# Designing a Two-Helix Minibinder Against a Roadblock/LAMTOR2 Domain Protein

The target is a Roadblock/LAMTOR2 domain-containing protein from the TACK group of archaea.

Target sequence: MAIDYEFIYTFSEELLNLDSSLRWIGISNKYGVLINVEQREGLKPLMSEEESEEYAAAAVSRYRTRVKFQSKIGKLNYAVGRYENVTRITVPISNDYFLLLTIDKEKNYDDLINKMIIPFITKNRNKFHFENLND

Starting binder sequence: SERRQLRRRIDKIIRRIAYVKELLARLEASGGNGEMIADARQELAQLKRLLRRYKREMERADREDDRQ

Predicted complex (target, then binder):
């Protein structure tokens, strides 16, 4: 029920350090509201805080559209927006939390996501005790 | 450093508290969702407790004479 903010901070900080290509990390709740952000030191933000919040809300909305087809084509593992200057990725953590990433445009995102990010999420998913606990 | 990490987390908590207070004001004004109000109040209480803990940790680090 309650958000464990100390875990959220630690998770986000450790995740950013998994690979040098990670520029920005956002954790969103199911409503698309960013509850934590980590940015690599020394980089100038590409978007304002307000723009990042708008992007997060849109990303969660797009996820909700896509999950309608999971019974037919399988679980949605992640979504990718390939921009000229960066790659933006949305990885569902659970029905209640989403990971948003900004990574360098040159990075092979499929290897990063499948070999590092998703395993890190899986290892820690149970610590996101935020799924409906009928209480 | 520990002090820099604590300062960043303290700043984040202060901003989140402000957001949750604003959310509570909107929910209470709408006459609305008792469950959401209760959840927001619980979150606010948790954030305030965490803020007090981190502030005490910051004060302890200061008393150790900086110094770090």
């Amino acid at each position: 029920m309650a958000i464990d903010y100390e875990f959220i901070y630690t998770f986000s900080e450790e995740l950013l350090n998994l690979d040098s290509s990670l520029r920005w990390i956002g954790i969103s709740n199911k409503y698309g509201v960013l509850i934590n952000v980590e940015q690599r030191e020394g980089l100038k933000p590409l978007m304002s805080e307000e723009e990042s919040e708008e992007y997060a809300a849109a990303a969660v909305s797009r996820y909700r559209t896509r999950v309608k087809f999971q019974s037919k084509i399988g679980k949605l593992n992640y979504a990718v927006g390939r921009y000229e200057n960066v790659t933006r990725i949305t990885v569902p953590i659970s029905n209640d939390y989403f990971l948003l990433l900004t990574i360098d445009k040159e990075k092979n995102y499929d290897d990063l996501i499948n070999k590092m990010i998703i395993p890190f999420i899986t290892k820690n998913r149970n610590k996101f005790h935020f799924e409906n606990l009928n209480d | 450093s520990e002090r820099r990490q604590l300062r960043r987390r303290i700043d984040k908590i202060i901003r989140r508290i402000a957001y949750v207070k604003e959310l509570l004001a909107r929910l209470e004004a709408s006459g609305g969702n008792g469950e959401m109000i209760a959840d927001a109040r619980q979150e606010l209480a948790q954030l305030k407790r965490l803020l007090r803990r981190y502030k005490r940790e910051m004060e302890r680090a200061d008393r150790e004479d900086d110094r770090q």

The structures described here were computed, and every change in binding was likewise a prediction, not a measurement.

## The basic face of helix 1 and the middle of helix 2

The first variant, K12V/L47R, changed one residue on each of the binder's helices. Grafting K12V/L47R onto the current lead, here the starting design, was predicted to loosen its grip on the target severely. In the lead, the binder's K12 on helix 1 lay against the target's Y9, hydrogen-bonded to N36 and to the backbone of V37, and formed a salt bridge with E38. L47, on helix 2, rested against the target's Y5. The variant gave no binding pose reliable enough to read, so its new contacts are unknown. A likely reason is that valine can neither pair with E38 nor hydrogen-bond through its side chain, while R47 put a charge where a nonpolar residue had met an aromatic ring. The two mutations came together, so the blame cannot be divided. The starting design remained the lead.

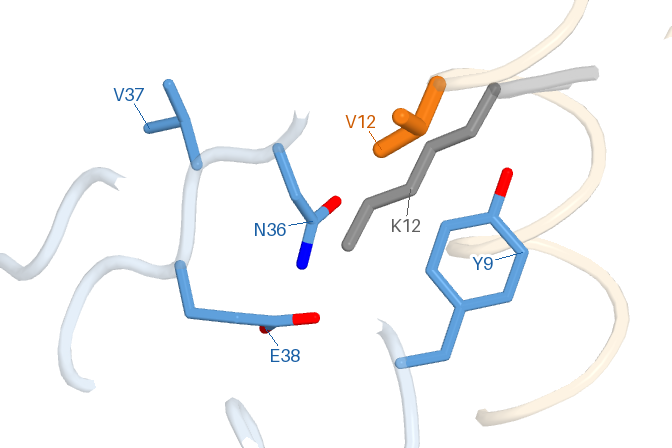
The K12V mutation in close-up, with the old side chain in gray, the new one in orange and the target's Y9, N36, V37 and E38 in blue. Here and below, any dashes link polar atoms that lie close in one sampled model; the text counts only contacts that most of the models share.

The next variant was R9E/E43K, a charge reversal on each helix. Under R9E/E43K, the predicted affinity of the binder moved sharply downward. The lead's R9, on helix 1, lay against the target's Y9 and formed a salt bridge with E13. Its E43, on helix 2, sat against I3 and Y5 and hydrogen-bonded to Y5. Once more the model offered no trustworthy pose, so the lost contacts can be named but not their replacements. The probable difficulty at position 9 is like charge: a glutamate there would face the target's E13, where an arginine had been attracted to it. What K43 contributed cannot be separated from this. The starting design was kept.

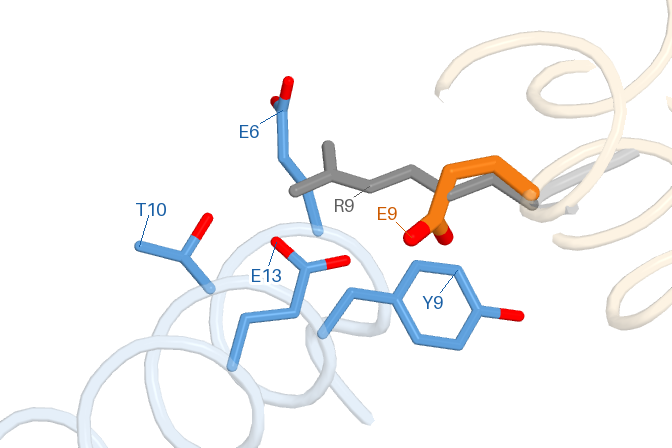
The R9E mutation, with the variant laid onto the earlier design's pose and the target's E6, Y9, T10 and E13 drawn.

## Helix 2 opposite the target's first residues and V33

I37L/E43M altered two positions on helix 2. The model suggested that I37L/E43M left affinity for the target higher than before, a plain gain. Position 37 had no lasting contact with the target as isoleucine or as leucine. At position 43, the glutamate's contacts with I3 and Y5 gave way to a methionine resting against the target's V33. Around it, the binder's R16 exchanged its hydrogen bond to Y5 for packing against L34, Y19 came to lie against E53, and L23 met V33. Methionine is nonpolar and suits a valine better than a charged glutamate would, which may be part of the reason. The pair was tested only together, so I37L may have shared in the effect. This variant became the current lead.

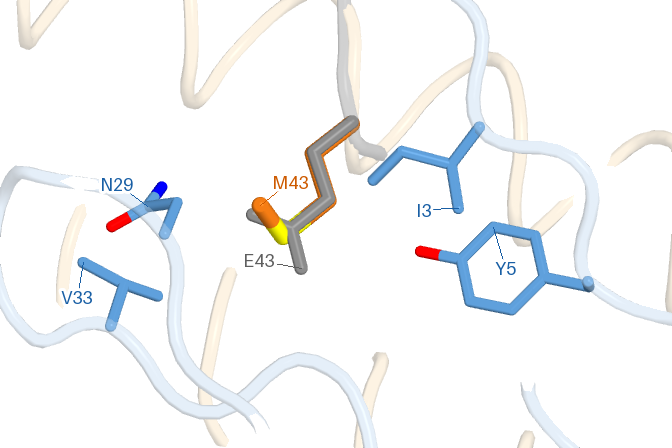
The E43M mutation, with the old binder laid onto the new pose and the target's I3, Y5, N29 and V33 drawn.

R16K/L47F came next, one mutation on each helix. With R16K/L47F, the binder was expected to bind just as tightly as the lead. R16 had hydrogen-bonded to the backbone of the target's L34 and lain against that residue. K16 kept the hydrogen bond, gave up the packing, and formed a salt bridge with E53. F47 rested against Y5, as L47 had. Elsewhere, the binder's Y19 and L23 both lost V33, and D39 moved its hydrogen bond from N29 to Y31. The even result is plausible because each replacement preserved the basic character of its site: positive at 16, nonpolar at 47. The variant was not carried forward.

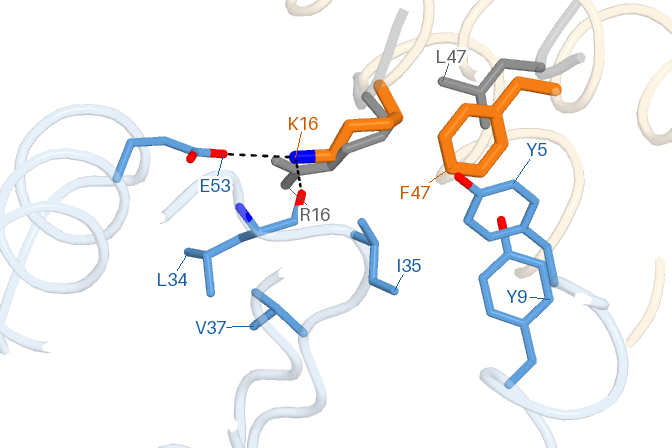
The R16K and L47F mutations, with the target's Y5, Y9, L34, I35, V37 and E53 drawn.

A40T was a single mutation on helix 2. There was reason to expect that A40T made binding to the target stronger, by a plain margin. Neither the alanine nor the threonine had a lasting contact with the target, so any effect had to be indirect. In the new model, the binder's M43 also reached I35, and D39 hydrogen-bonded to Y31 instead of N29, while Y19 lost its contact with V33. These shifts accompany the gain but do not clearly explain it. Because A40T was made alone, the predicted improvement does belong to it. It joined I37L and E43M in the current lead.

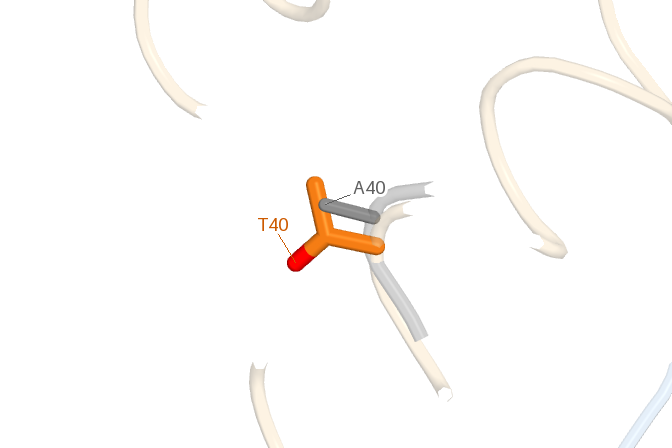
The A40T mutation on helix 2, where no target residue is close enough to be drawn.

## From the end of helix 2 to Y19 and D39

D65G lay near the far end of helix 2. Grafting D65G onto the current lead was predicted to leave its grip on the target unchanged. Neither residue touched the target in a lasting way, and no other contact shifted. The removal of a negative charge this far from the interface apparently mattered little. The lead stayed as it was.

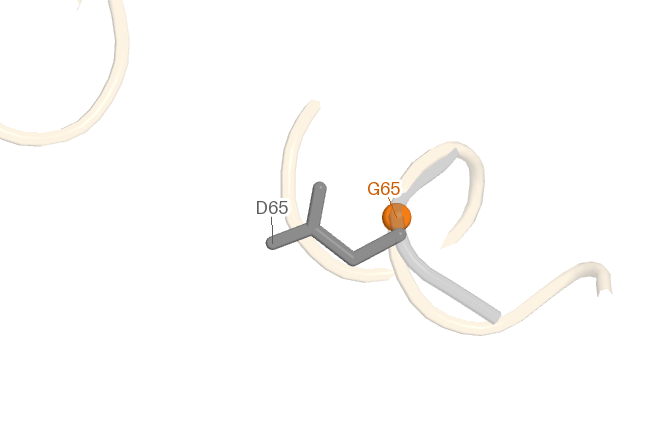
The D65G mutation near the end of helix 2, with no target residue close enough to be drawn.

Y19F removed a single hydroxyl group from helix 1. Under Y19F, the predicted affinity of the binder did not move. Tyrosine and phenylalanine both rested against the target's E53. The hydroxyl had no hydrogen bond to the target in the lead, so its loss plausibly cost nothing, while the aromatic ring remained. The lead kept its tyrosine.

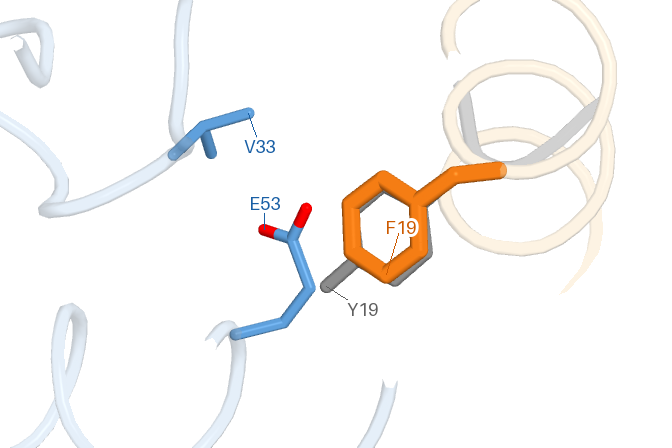
The Y19F mutation, with the target's V33 and E53 drawn.

R16I/D39M replaced a charged residue on each helix with a nonpolar one. The model suggested that R16I/D39M left affinity for the target lower than before, a plain loss. The lead's R16 had hydrogen-bonded to the backbone of L34, lain against L34 and formed a salt bridge with E53; I16 had only a faint contact with I35. D39 had hydrogen-bonded to the target's Y31 and packed against it. M39 still lay against Y31, and against K30 too, but without the hydrogen bond. The binder's K12 and I13 gained contact with Y9 and E35 gained a hydrogen bond to Y31, though K12 lost its bond to the V37 backbone. The likeliest reading is that nonpolar side chains could not replace the lost polar and charged contacts. Which site cost more is unresolved. The lead was unchanged.

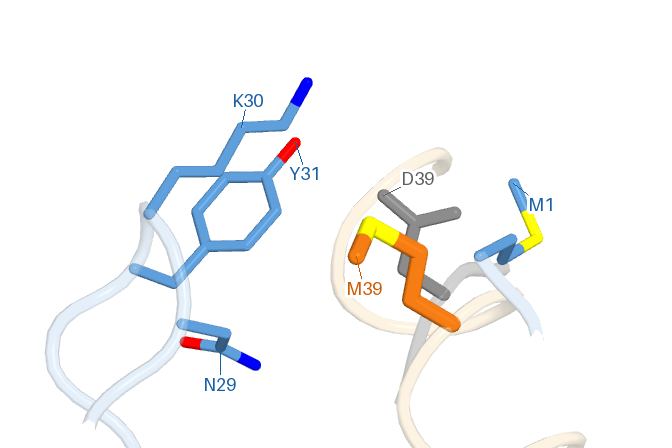
The D39M mutation, with the target's M1, N29, K30 and Y31 drawn.

## The acidic patch facing helix 1

R8Y/R16K changed two arginines on helix 1. With R8Y/R16K, the binder was expected to bind more tightly, again by a plain margin. In the lead of the time, R8 made no lasting contact with the target; Y8 both hydrogen-bonded to E38 and lay against it. K16 kept R16's hydrogen bond to the L34 backbone and its salt bridge with E53, losing only the packing against L34. Nearby, the binder's I13 met Y9 and R15 met E49. Tyrosine can combine a ring surface with a hydrogen bond, so the new contact at E38 may account for some of the gain. The variant does not isolate it from R16K. Both mutations entered the current lead.

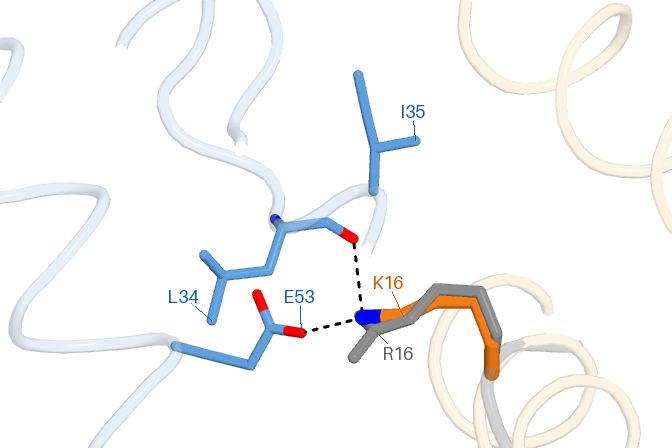
The R16K mutation, with the target's L34, I35 and E53 drawn.

R49D/D65G returned to helix 2, pairing a charge reversal with the loss of a charge near the helix end. There was reason to expect that R49D/D65G made binding to the target neither stronger nor weaker. Neither position had a lasting contact before or after, which fits the flat prediction: a charge change is likely to matter less where no target residue is engaged. The lead was retained.

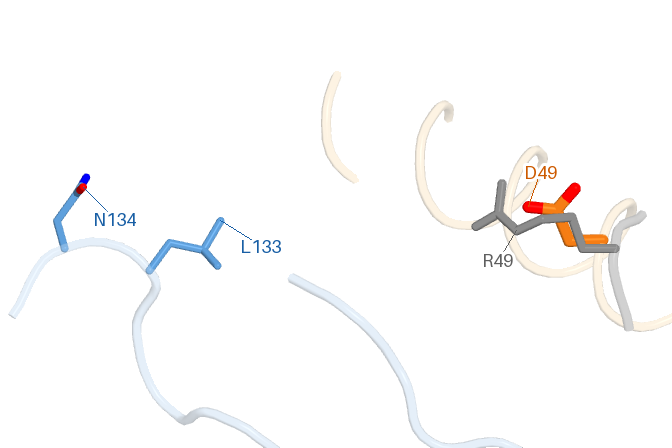
The R49D mutation, with the target's L133 and N134 drawn.

R9Q/L23E changed two helix 1 residues that both touched the target. Grafting R9Q/L23E onto the current lead was predicted to loosen its grip on the target severely. Q9 still rested against the target's Y9 but lost the salt bridge with E13. L23 had lain against V33, and E23 had no lasting contact at all. The binder's I13 also came away from Y9. A neutral glutamine cannot supply arginine's charge, and a charged glutamate is a poor match for a valine; either could have contributed, and the variant cannot say how much. The lead did not change.

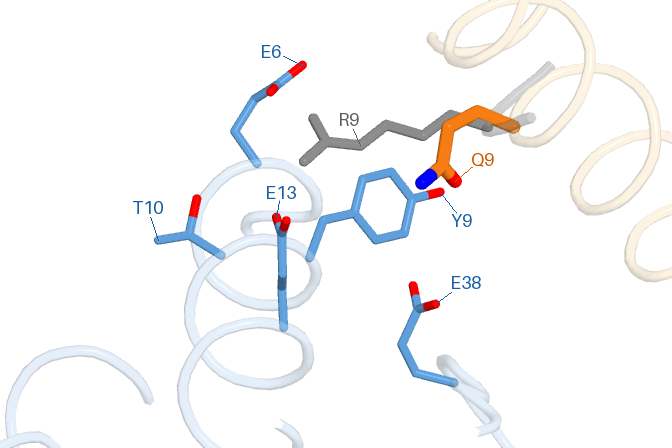
The R9Q mutation, with the target's E6, Y9, T10, E13 and E38 drawn.

## Y19, the loop and the start of helix 2

Y19F was tried again, now on a lead carrying Y8 and K16. Under Y19F, the predicted affinity once more did not move. The ring rested against the target's E53 with or without its hydroxyl, suggesting that the aromatic surface is the part in use. Tyrosine stayed in the lead.

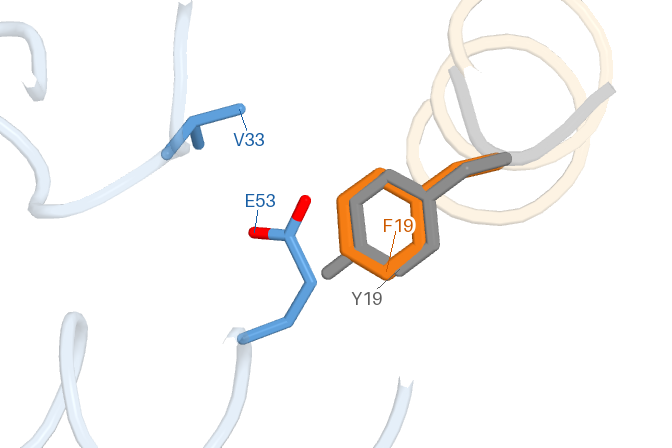
The Y19F mutation in the lead carrying Y8 and K16, with the target's V33 and E53 drawn.

L24V/E35D shortened one side chain on each helix. The model suggested that L24V/E35D left affinity for the target where it was. Position 24 had no lasting contact in either form. E35 had formed a salt bridge with the target's K30, whereas D35 made only a slight contact with Y31. Aspartate keeps the negative charge but is shorter, which may be why the salt bridge disappeared. Its loss did not register in the predicted binding of this pair. The lead was kept.

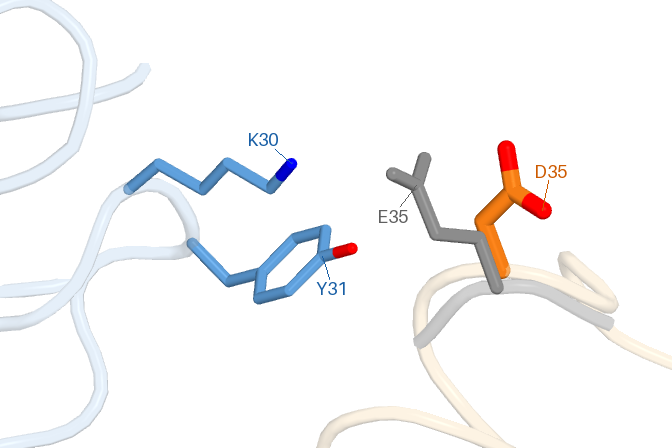
The E35D mutation, with the target's K30 and Y31 drawn.

Y19F/A61V combined the aromatic swap on helix 1 with a slightly larger nonpolar residue late in helix 2. With Y19F/A61V, the binder was expected to bind just as tightly. F19 stayed against the target's E53, and position 61 had no lasting contact as alanine or valine. A small change in nonpolar bulk away from the target would plausibly have little effect. Neither mutation was carried forward.

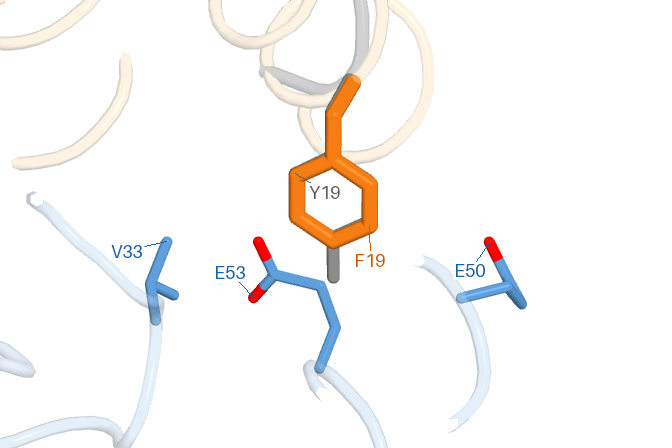
The Y19F mutation from the Y19F/A61V variant, with the target's V33, E50 and E53 drawn.

N33Q lengthened a polar side chain in the loop between the helices. There was reason to expect that N33Q made binding to the target neither stronger nor weaker. Residue 33 had no lasting contact in either form, although the backbone of the binder's M36 gained a hydrogen bond to Y31. That extra bond brought no predicted benefit, and the contacts do not show why. The lead retained N33.

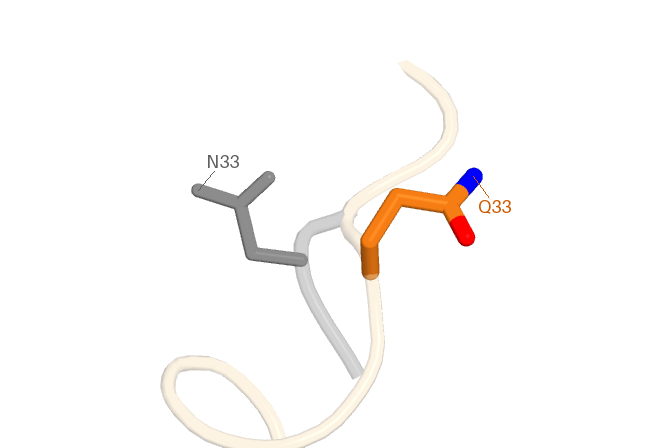
The N33Q mutation in the loop, with no target residue close enough to be drawn.

Y19F/E35D joined two substitutions already seen in other settings. Grafting Y19F/E35D onto the current lead was predicted to leave its grip on the target unchanged. F19 again lay against E53. D35 lost the salt bridge with the target's K30, and its backbone formed a hydrogen bond to Y31. That new bond may have made up for the lost one, though the model does not prove it. The lead stood.

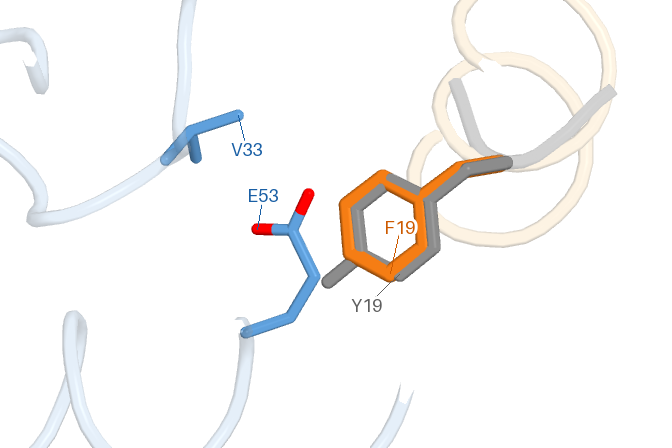
The Y19F mutation from the Y19F/E35D variant, with the target's V33 and E53 drawn.

## Helix 2 against Y31, E6 and Y9

M36L/Y54R changed residues near opposite ends of helix 2. Under M36L/Y54R, the predicted affinity of the binder moved downward, a plain loss. L36 rested against the target's Y31 just as M36 had. Y54 had hydrogen-bonded to E6 and lain against both E6 and Y9; R54 kept only a slight contact with E6. The binder's I13 and L23 also lost Y9 and V33. Arginine's charge is opposite to that of E6, but it lacks tyrosine's aromatic ring, which may be what the site beside Y9 had used. The contacts point toward position 54, without excluding a part for M36L. The lead was unchanged.

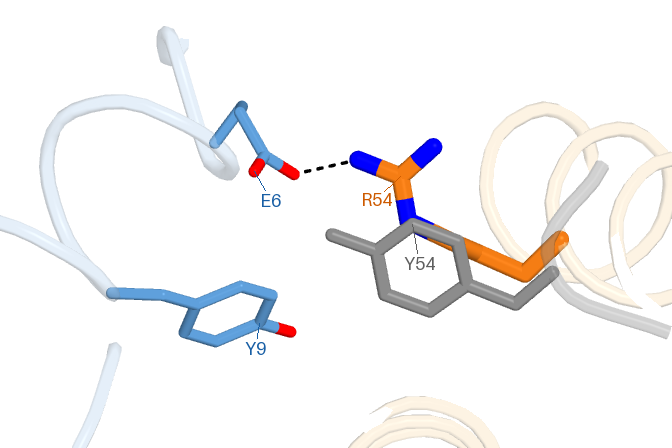
The Y54R mutation, with the target's E6 and Y9 drawn.

M36T/D39H altered two helix 2 residues that both faced the target's Y31. The model suggested that M36T/D39H left affinity for the target lower than before, again plainly. T36 and H39 both still lay against Y31, but the hydrogen bond from D39 was gone. The binder's E35 gained one to the same tyrosine. Losing aspartate's negative charge and its hydrogen bond may have been harmful, though the smaller T36 could also have contributed. The lead was kept.

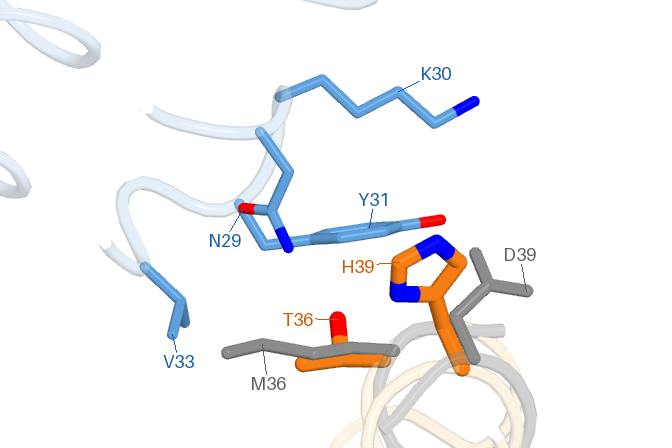
The M36T and D39H mutations, with the target's N29, K30, Y31 and V33 drawn.

Q5M replaced a polar residue near the start of helix 1 with a nonpolar one. With Q5M, the binder was expected to bind just as tightly. Q5 had only a marginal contact with the target's E13, and M5 had no lasting one. So little was in place beforehand that its loss plausibly made no difference. Q5 stayed.

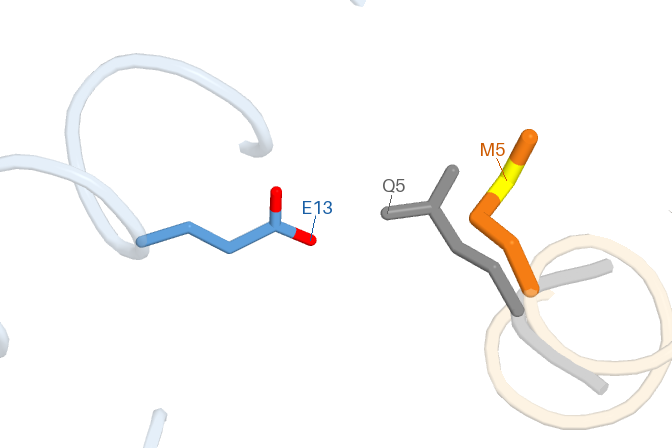
The Q5M mutation, with the target's E13 drawn.

The best design overall was therefore the lead established by R8Y/R16K, which also carried I37L, E43M and A40T. It was predicted to bind far better than the starting design.

Final binder sequence: SERRQLRYRIDKIIRKIAYVKELLARLEASGGNGEMLADTRQMLAQLKRLLRRYKREMERADREDDRQ

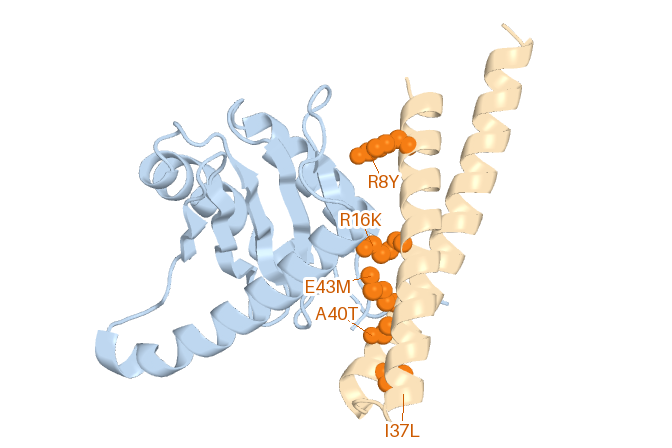
The whole final complex, with the target in pale blue, the binder in pale orange and the side chains that differ from the start shown as orange spheres.

## What this target wants from a binder

The predictions favor a helix 1 that presents positive charge to the target's acidic residues. R9 faces E13, K12 faces E38 and K16 faces E53. Both variants that removed the charge at 9 were predicted to be far worse, and those that removed it at 12 or 16 also lost ground, but always alongside a second mutation. Lysine served at 16 in both variants that tried it. Y8 is favored beside E38, with its separate share of the gain unproven.

Nonpolar and aromatic side chains suit the spaces between these charges. M43 meets V33 and I35, L23 meets V33, and L47 meets Y5, where phenylalanine was also tolerated in a paired test. Y54 serves E6 and Y9 together. Position 19 accepts tyrosine or phenylalanine against E53. The predictions warn against a charge at 23 or 47, and against arginine at 54, though each warning comes from a paired change.

At the target's Y31, D39 is worth keeping: methionine and histidine both lost its hydrogen bond, in variants predicted to bind less well. E35 can apparently become aspartate without penalty. T40 is favored even though it touches nothing on the target, a reminder that contacts do not explain everything. Positions 5, 33 and 65 tolerated the single changes tried, and 24, 49 and 61 did so in pairs, so they seem poor places to look for large gains.